Scientist: The target is a DUF4440 domain-containing protein from Actinomycetes: MTEQMESVDLALEAGQLPGVFARAYNSGSSTAVERLFDQEAIFIAEPGFALSGTELSRSVEETVAKGVPLTATPRHTYVTGDIALLIVDWAMDGTGRDGTPVKVHGTSTDVARRGPDGVWRYLIDSPNGTA

The starting design is a 123-residue nanobody: EVKLVESGGGLVQPGGSLRLSCAASGGTISDYRMGWYRQTPGKQRDLVADISSSGKIFYGDSVKGRFTISRDNTKNTVYLQMNSLKPEDTAVYYCARLNYLLFATPGGSLTYWGQGTQVTVSS

Computed backbone of the complex, before any changes:
């Protein structure tokens, strides 16, 4: 049981990362979501504007606080060594904590990196990279 | 379309003060995080300060204690009071209406930027 719980919390294979992320996000824990980002991670809010470090942490907190249910469906996973390119179809469909209904979707183009602990984390999070 | 217009920049001596204003039109700032960023040639924009819709404030380390961000939602305007200015503060200052959400939501994923206002601190 403990080993299964830990494998659900972390991605030991690159293709697992989107599902692990969605479960962490839907659990309402910004801490769980933050541990899925590489220490050097950037979030591409738009072309030419990236968030990292404290700004990324605050973005995670704000997004989790809105609490709109997320689904993430891996479309393609390409792995070479400790680097992966993830193409993921995502959707937010539901009611946030403020009662506002939301229905949006997109396709992310993300880069993940396997750490020395064998765990894959987002290095470049680009949720609208195909836009 | 939201439009942001900065004003209040200029040339000032070290130790001086300036107050920047950012007036928004074409959309409200009330529900959005607003920020000030600055940029020197050849470098990326650096966060100076931001303020959430609920009034929570963050300052970059280099300006903490010297700069004060504020907002007036009824005037659709954000301010940056800059005190004890140093030559290192010389930059183009940009106002932004930020979308910090990791995923798109209704109302878009877009951050809106102003045109920038030059602040030059030199003797």
């Amino acid at each position: 049981m403990t080993e299964q719980m830990e494998s659900v919390d972390l991605a030991l294979e690159a293709g697992q990362l989107p599902g692990v992320f969605a479960r962490a996000y839907n659990s309402g824990s910004s801490t769980a979501v933050e541990r899925l980002f590489d220490q050097e991670a950037i979030f591409i809010a738009e072309p030419g504007f990236a968030l990292s470090g404290t700004e990324l942490s605050r973005s995670v907190e704000e997004t989790v606080a809105k609490g709109v249910p997320l689904t993430a469906t891996p479309r393609h996973t390409y792995v070479t060594g400790d680097i992966a390119l993830l193409i993921v179809d995502w959707a937010m469909d539901g009611t946030g904590r403020d009662g506002t209904p939301v229905k949006v979707h997109g396709t992310s183009t993300d880069v993940a990196r396997r750490g020395p602990d064998g765990v894959w984390r987002y290095l470049i999070d680009s949720p609208n990279g195909t836009a | 379309e939201v439009k942001l217009v900065e004003s209040g920049g200029g040339l000032v001596q070290p130790g001086g003060s300036l107050r920047l204003s950012c007036a928004a039109s074409g959309g409200t700032i009330s529900d959005y995080r607003m920020g000030w960023y600055r940029q020197t040639p050849g470098k990326q924009r650096d966060l100076v300060a931001d303020i959430s819709s609920s009034g929570k404030i963050f300052y970059g380390d280099s300006v903490k204690g010297r700069f004060t961000i504020s907002r007036d939602n009824t005037k659709n305007t954000v301010y940056l009071q800059m005190n004890s200015l140093k030559p290192e503060d010389t930059a183009v200052y940009y106002c932004a209406r930020l979308n910090y959400l990791l995923f798109a939501t209704p109302g878009g994923s877009l951050t809106y930027w102003g045109q920038g206002t030059q602040v030059t601190v030199s003797s």

How does it sit on the target?

Colleague: The predictions cannot place it reliably. All structures and binding outcomes here are computed rather than measured. Numbering runs sequentially along each chain, not by an antibody scheme. Each step changes the template, meaning the best binder so far.

Scientist: For predicted binding, is L110F in CDR3 an upgrade or a downgrade?

Colleague: Neither; a sideways move. The binder has no reliable placement with leucine or phenylalanine, so there are no contacts to compare. The template stays.

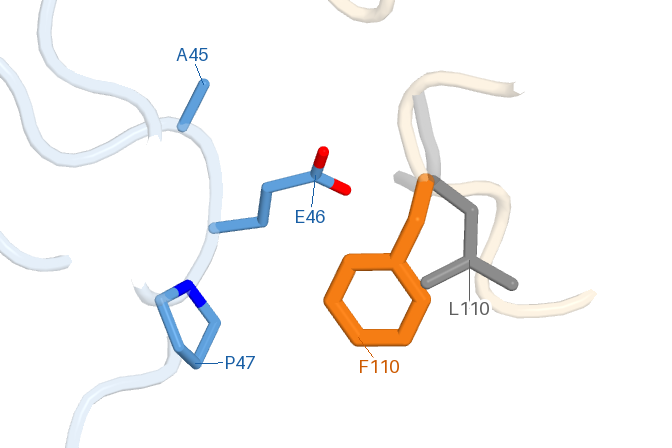
L110F is shown with the old side chain in gray, the new one in orange and target A45, E46 and P47 in blue. Each close-up shows one of several predicted models, with close polar atoms joined by dashes; only those that persist from model to model count as bonds in the text.

Scientist: Quick check on D50G in CDR2: predicted gain, loss, or wash?

Colleague: Wash. Removing the acidic side chain leaves the pose unresolved, and we keep D50.

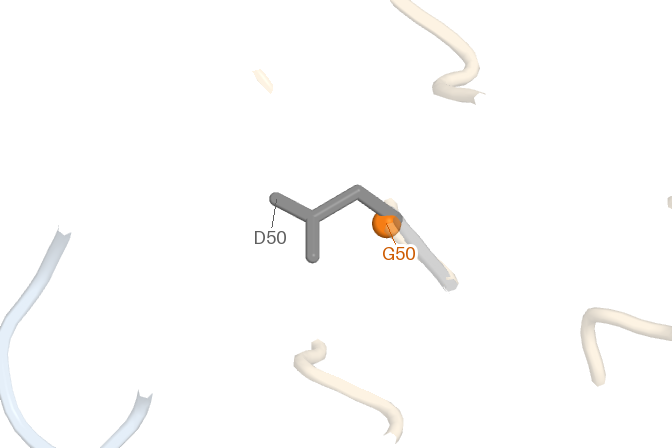
D50G is shown with the old binder laid onto the new pose and no target residue near enough to draw.

Scientist: True or false: with R33G in CDR1 and P106A in CDR3, predicted binding is weaker than the template's.

Colleague: True. Adding glycine and removing proline could loosen both loops, but neither design has a dependable pose to support that explanation. Both changes are dropped.

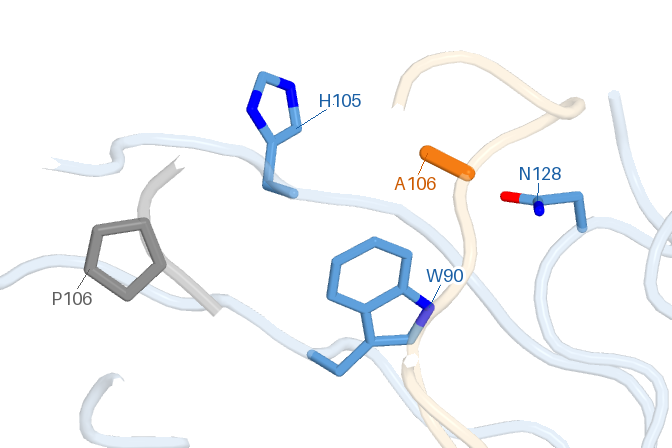
P106A is shown with target W90, H105 and N128, the old binder laid onto the new pose.

Scientist: Is F103W in CDR3 a predicted upgrade or downgrade?

Colleague: Neither. The placement is uncertain with either ring, so this says little about the position's preferences. F103 stays.

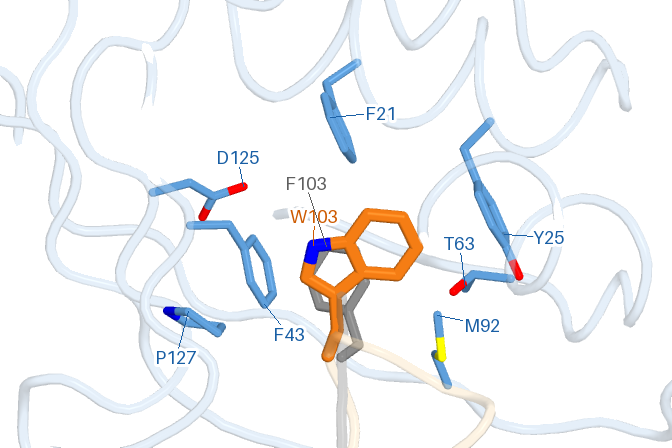
F103W is shown among target residues including F21, T63, M92 and P127.

Scientist: And L102M in CDR3: gain, loss, or wash?

Colleague: A predicted gain. A confident pose appears where there was none. Binder M102 nestles against target F37, F43, S59, V60 and T63, and its backbone hydrogen-bonds to T63. Unbranched, flexible methionine plausibly fits this largely hydrophobic pocket better than leucine. This becomes the template.

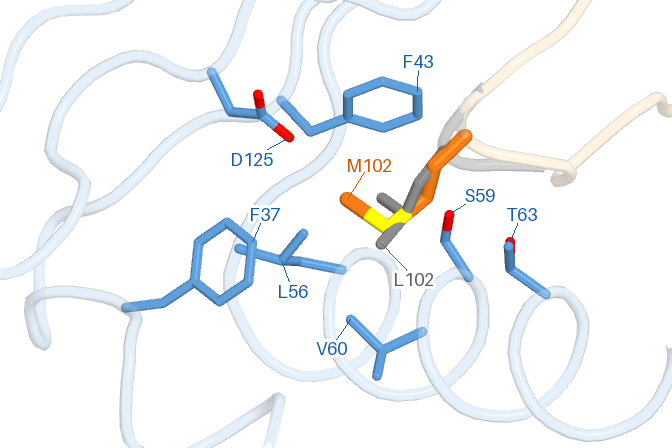
L102M is shown among target residues including F37, F43, V60 and T63.

Scientist: True or false: T111A in CDR3 weakens predicted binding.

Colleague: True. Binder T111 only grazes target E46, yet with alanine the pose becomes uncertain. So faint a contact hardly explains the loss. The template is unchanged.

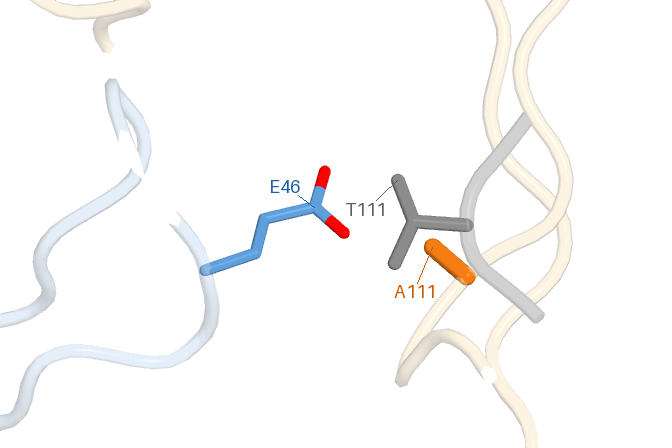
T111A is shown beside target E46.

Scientist: Take R33S, S52N, F58I and A104R together. Upgrade or downgrade?

Colleague: A predicted upgrade, and the new template. Binder R33 forms a salt bridge with target E62 but sits close to the positive target R58. The small S33 just brushes both, which may relieve repulsion. In CDR2, N52 rests against target R58, whereas serine has no steady contact, and I58 keeps phenylalanine's packing against target T54 and R58.

In CDR3, A104R trades a backbone hydrogen bond to target N128 for a light touch on target V104, which binder P106 now also packs against. No single change can take the credit.

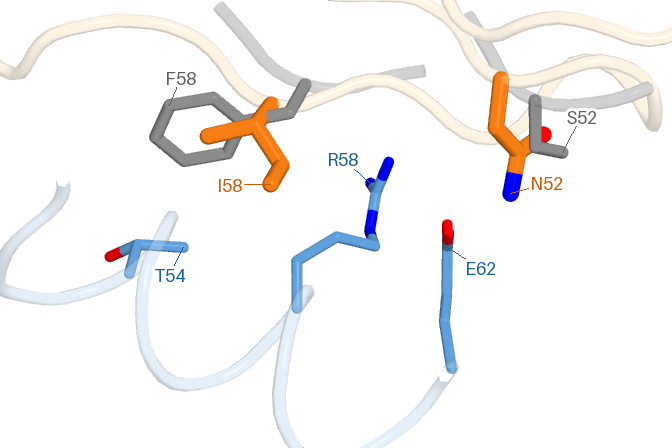
F58I and S52N are shown with target T54, R58 and E62.

Scientist: What about L110F on this template: gain, loss, or wash?

Colleague: A predicted gain, and it is carried forward. Binder L110 has no steady contact, while F110 just reaches target E46, which explains little. Still, a change that is neutral in the starting design can evidently help in another background.

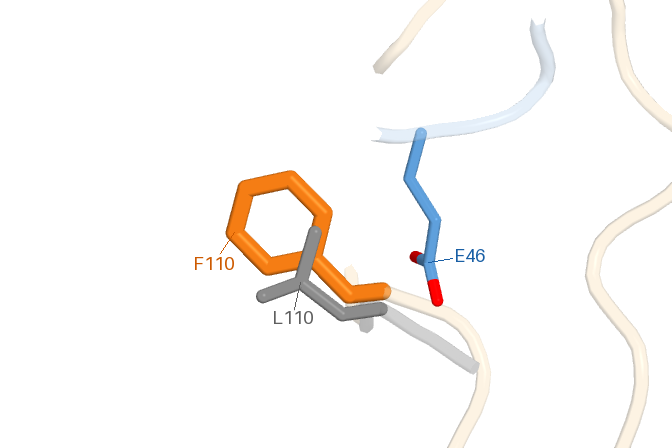
L110F is shown beside target E46.

Scientist: True or false: combining D50G, I57L, I58V and Y100F weakens predicted binding.

Colleague: True, by a wide margin, and the pose is no longer reliable. In the template's CDR2, D50 forms a salt bridge with target R58, I57 grazes that arginine, and I58 lies against it and target T54. In CDR3, Y100 packs against target L51, R58, S59 and E62, hydrogen-bonding to E55 and, through its backbone, to S59. Losing the aspartate's charge and the tyrosine's hydroxyl could be costly, though the effects cannot be separated. All are dropped.

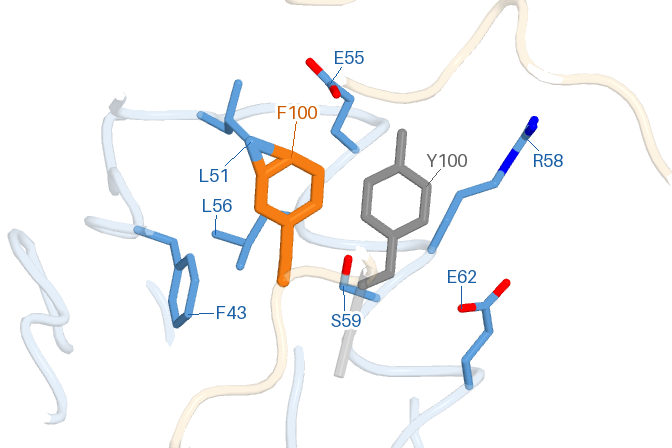
Y100F is shown among target residues including L51, E55, R58 and S59.

Scientist: Are D50Y, L98Y, M102F and T111R together an upgrade or a downgrade?

Colleague: A large predicted downgrade, with no trustworthy pose. In the template, D50 pairs with target R58, L98 in CDR3 leans on target F49, M102 occupies its pocket, and T111 skims target E46 and F49. Every replacement is bulkier, so crowding is plausible, on top of the missing acid. The template stays.

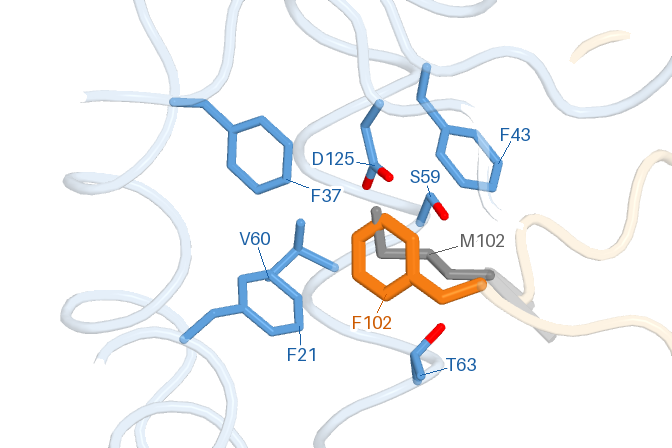
M102F is shown among target residues including F37, F43, V60 and T63.

Scientist: Quick check on G108E with S109P in CDR3: gain, loss, or wash?

Colleague: A predicted gain, and both join the template. Neither old residue has a steady contact; nor does E108, and P109 only brushes target E46. Elsewhere, binder K56 gains a salt bridge with target E61, binder F103 meets target P127, and binder F110 meets target F43, although binder Y100 loses its hydrogen bond to target E55. Replacing glycine and adding proline may shape the loop so that other residues sit better.

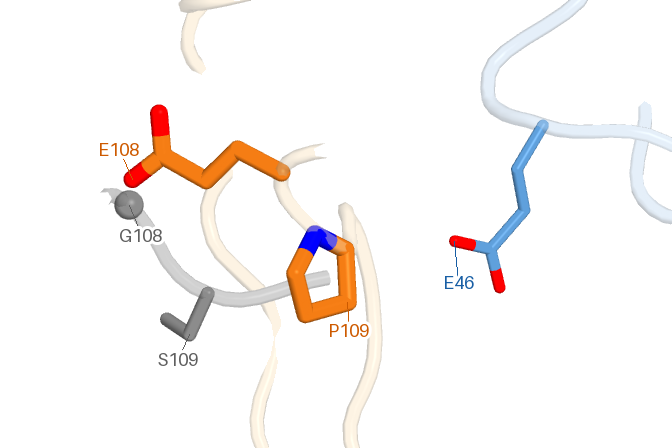
S109P and G108E are shown with target E46, the old binder laid onto the new pose.

Scientist: True or false: the I58Q and P106T variant is expected to bind less tightly than the template.

Colleague: True. Binder Q58 keeps contact with target T54 and adds a hydrogen bond to it, but gives up isoleucine's packing against target R58. Binder T106 loses proline's contact with target N128, and the backbone bond from binder R104 to N128 goes too. The new bond apparently cannot repay those losses. Neither change is kept.

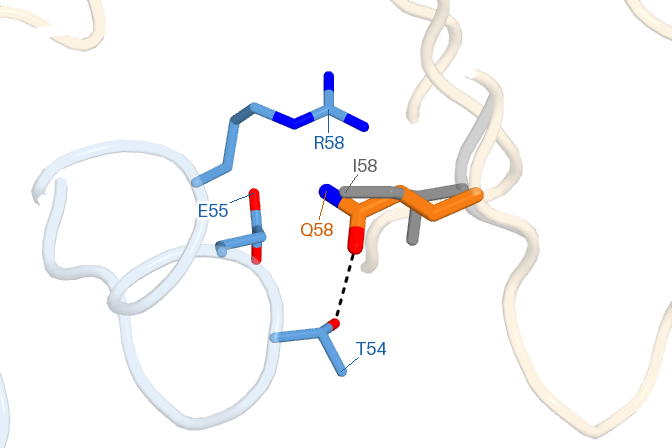
I58Q is shown with target T54, E55 and R58.

Scientist: Is R104M an upgrade or a downgrade?

Colleague: Neither; a sideways move in the predictions. Methionine loses arginine's hydrogen bond to the backbone of target A45, but its own backbone still bonds to target N128. Binder L101 and T111 gain packing against target E62 and F49, respectively. The positive charge seems dispensable, though the template keeps R104.

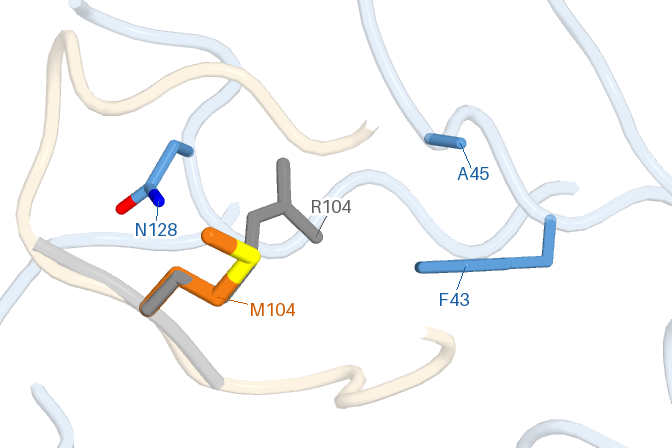
R104M is shown with target F43, A45 and N128.

Scientist: And I57E in CDR2: gain, loss, or wash?

Colleague: A predicted wash. Either side chain only grazes target R58, so the added acid finds no salt bridge. Binder K56 loses its bridge to target E61 while binder T111 settles against target F49, perhaps an even trade. I57 stays.

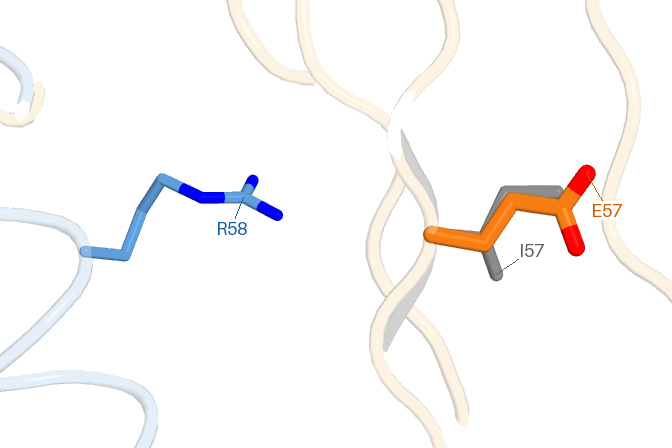
I57E is shown beside target R58.

Scientist: True or false: T105D with T111A, both in CDR3, weakens predicted binding.

Colleague: False; it is predicted to bind more tightly and becomes the template. Binder T105 skims target V104 and N128, whereas D105 packs against that valine, and binder P106 gains target A131. Binder A111 still brushes target E46 but no longer F49. Binder L98 also leaves target F49, and binder F110 leaves target F43. Since T111A alone hurts in an earlier template, T105D may supply the benefit, but the backgrounds differ.

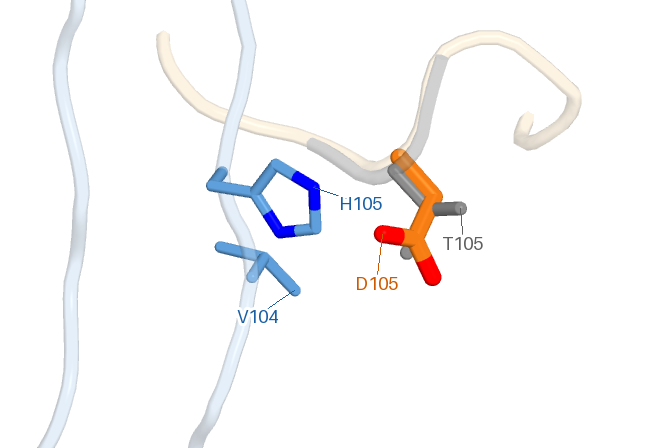
T105D is shown with target V104 and H105.

Scientist: Is the combination of S33A, N52S, D105N and F110Y an upgrade or a downgrade?

Colleague: A large predicted downgrade. Binder A33 loses serine's hydrogen bond to target E62, and S52 only grazes target R58, where asparagine packs. Binder N105 retains contact with target V104. Binder Y110 keeps target A45, F49 and L51 and the backbone bond to E46, but trades packing on E46 for F43. Binder Y100 and M102 also lose target L51 and F37, respectively. These scattered losses may add up, and the template stays.

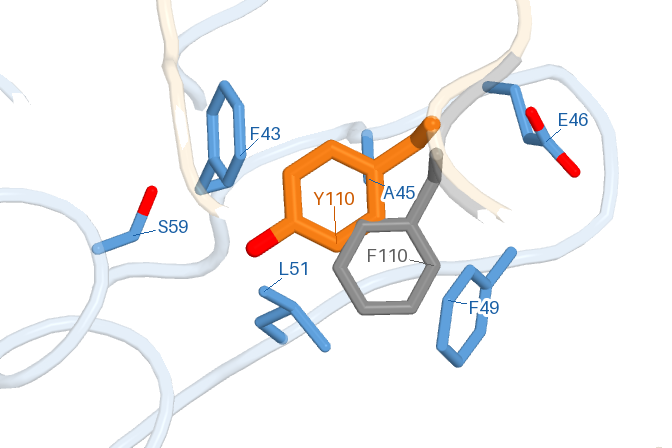
F110Y is shown among target residues including F43, A45, F49 and L51.

Scientist: Quick check on S53A in CDR2: gain, loss, or wash?

Colleague: A predicted wash. Neither residue steadily touches the target, which probably explains it, although binder P106 slips away from target N128 and A131. We keep S53.

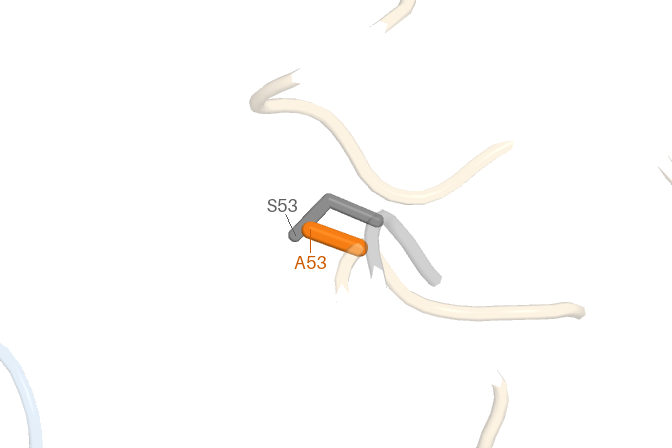
S53A is shown with no target residue near enough to draw.

Scientist: True or false: S33E, F103W, R104V and D105M together weaken predicted binding.

Colleague: True, and greatly. Binder F103 sits among target F21, T63, L70, W90, M92 and P127. Tryptophan keeps only M92 of these and lies against target K66, V102 and V104, suggesting a poor fit to the pocket in this pose. Binder E33 gains a salt bridge with target R58, but replaces serine's hydrogen bond to target E62 with a close approach of like charges. R104V loses the bonds to target A45 and N128, and D105M exchanges packing for light touches on target V102 and V104.

The salt bridges from binder D50 and K56 vanish too, and binder L101 trades target K66 for E62. New packing by binder L98 and Y100 apparently cannot compensate. No change can be blamed alone, and none is kept.

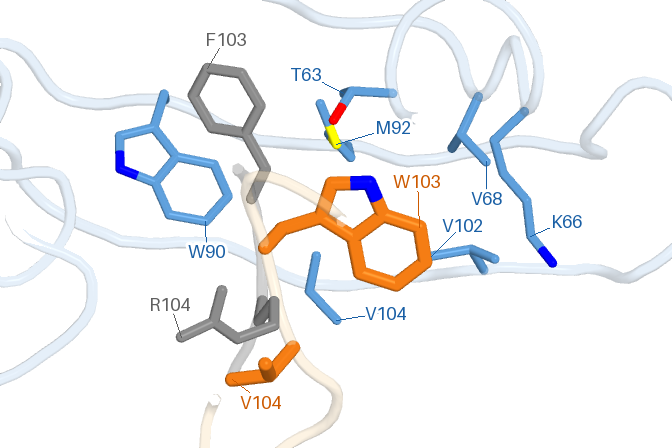
F103W and R104V are shown among target residues including K66, W90, M92 and V104.

Scientist: Which design is best overall?

Colleague: The template carrying R33S, S52N, F58I, L102M, A104R, T105D, G108E, S109P, L110F and T111A. It has a confident interface and far better predicted binding than the start.

Its sequence is: EVKLVESGGGLVQPGGSLRLSCAASGGTISDYSMGWYRQTPGKQRDLVADINSSGKIIYGDSVKGRFTISRDNTKNTVYLQMNSLKPEDTAVYYCARLNYLMFRDPGEPFAYWGQGTQVTVSS

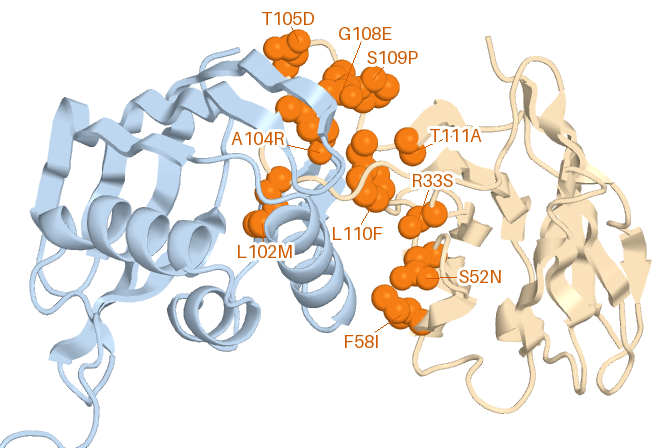
The whole final complex is shown with the target in pale blue, the binder in pale orange and side chains that differ from the start as orange spheres.

Scientist: So what does this target want from a binder?

Colleague: The predictions favor a CDR3 that fits its hydrophobic surfaces. That means flexible M102 against target F37, F43 and V60, the phenyl ring of F103 among target F21, W90 and M92, and F110 across target A45, F49 and L51. Of these, M102 and F110 have support from gains made by single changes. Binder Y100 lies along the target helix bearing R58 and S59, while framework aromatics Y37 and W113 cover target F49.

Around target R58, they favor an acid at binder position 50, asparagine at 52 and hydrophobic isoleucine at 58. Nearby, the binder's small, polar S33 bonds to target E62, and its basic K56 pairs with target E61. Binder E108 with P109 seems to help indirectly, while positions 53, 57 and 104 each tolerate the single change tried.

The predictions argue against larger rings at binder positions 102 and 103, a charge at 33 between the target's opposing charges, replacing P106, and stripping polar groups from S33, D50 or Y100. Those warnings come from combined changes, so each remains an inference.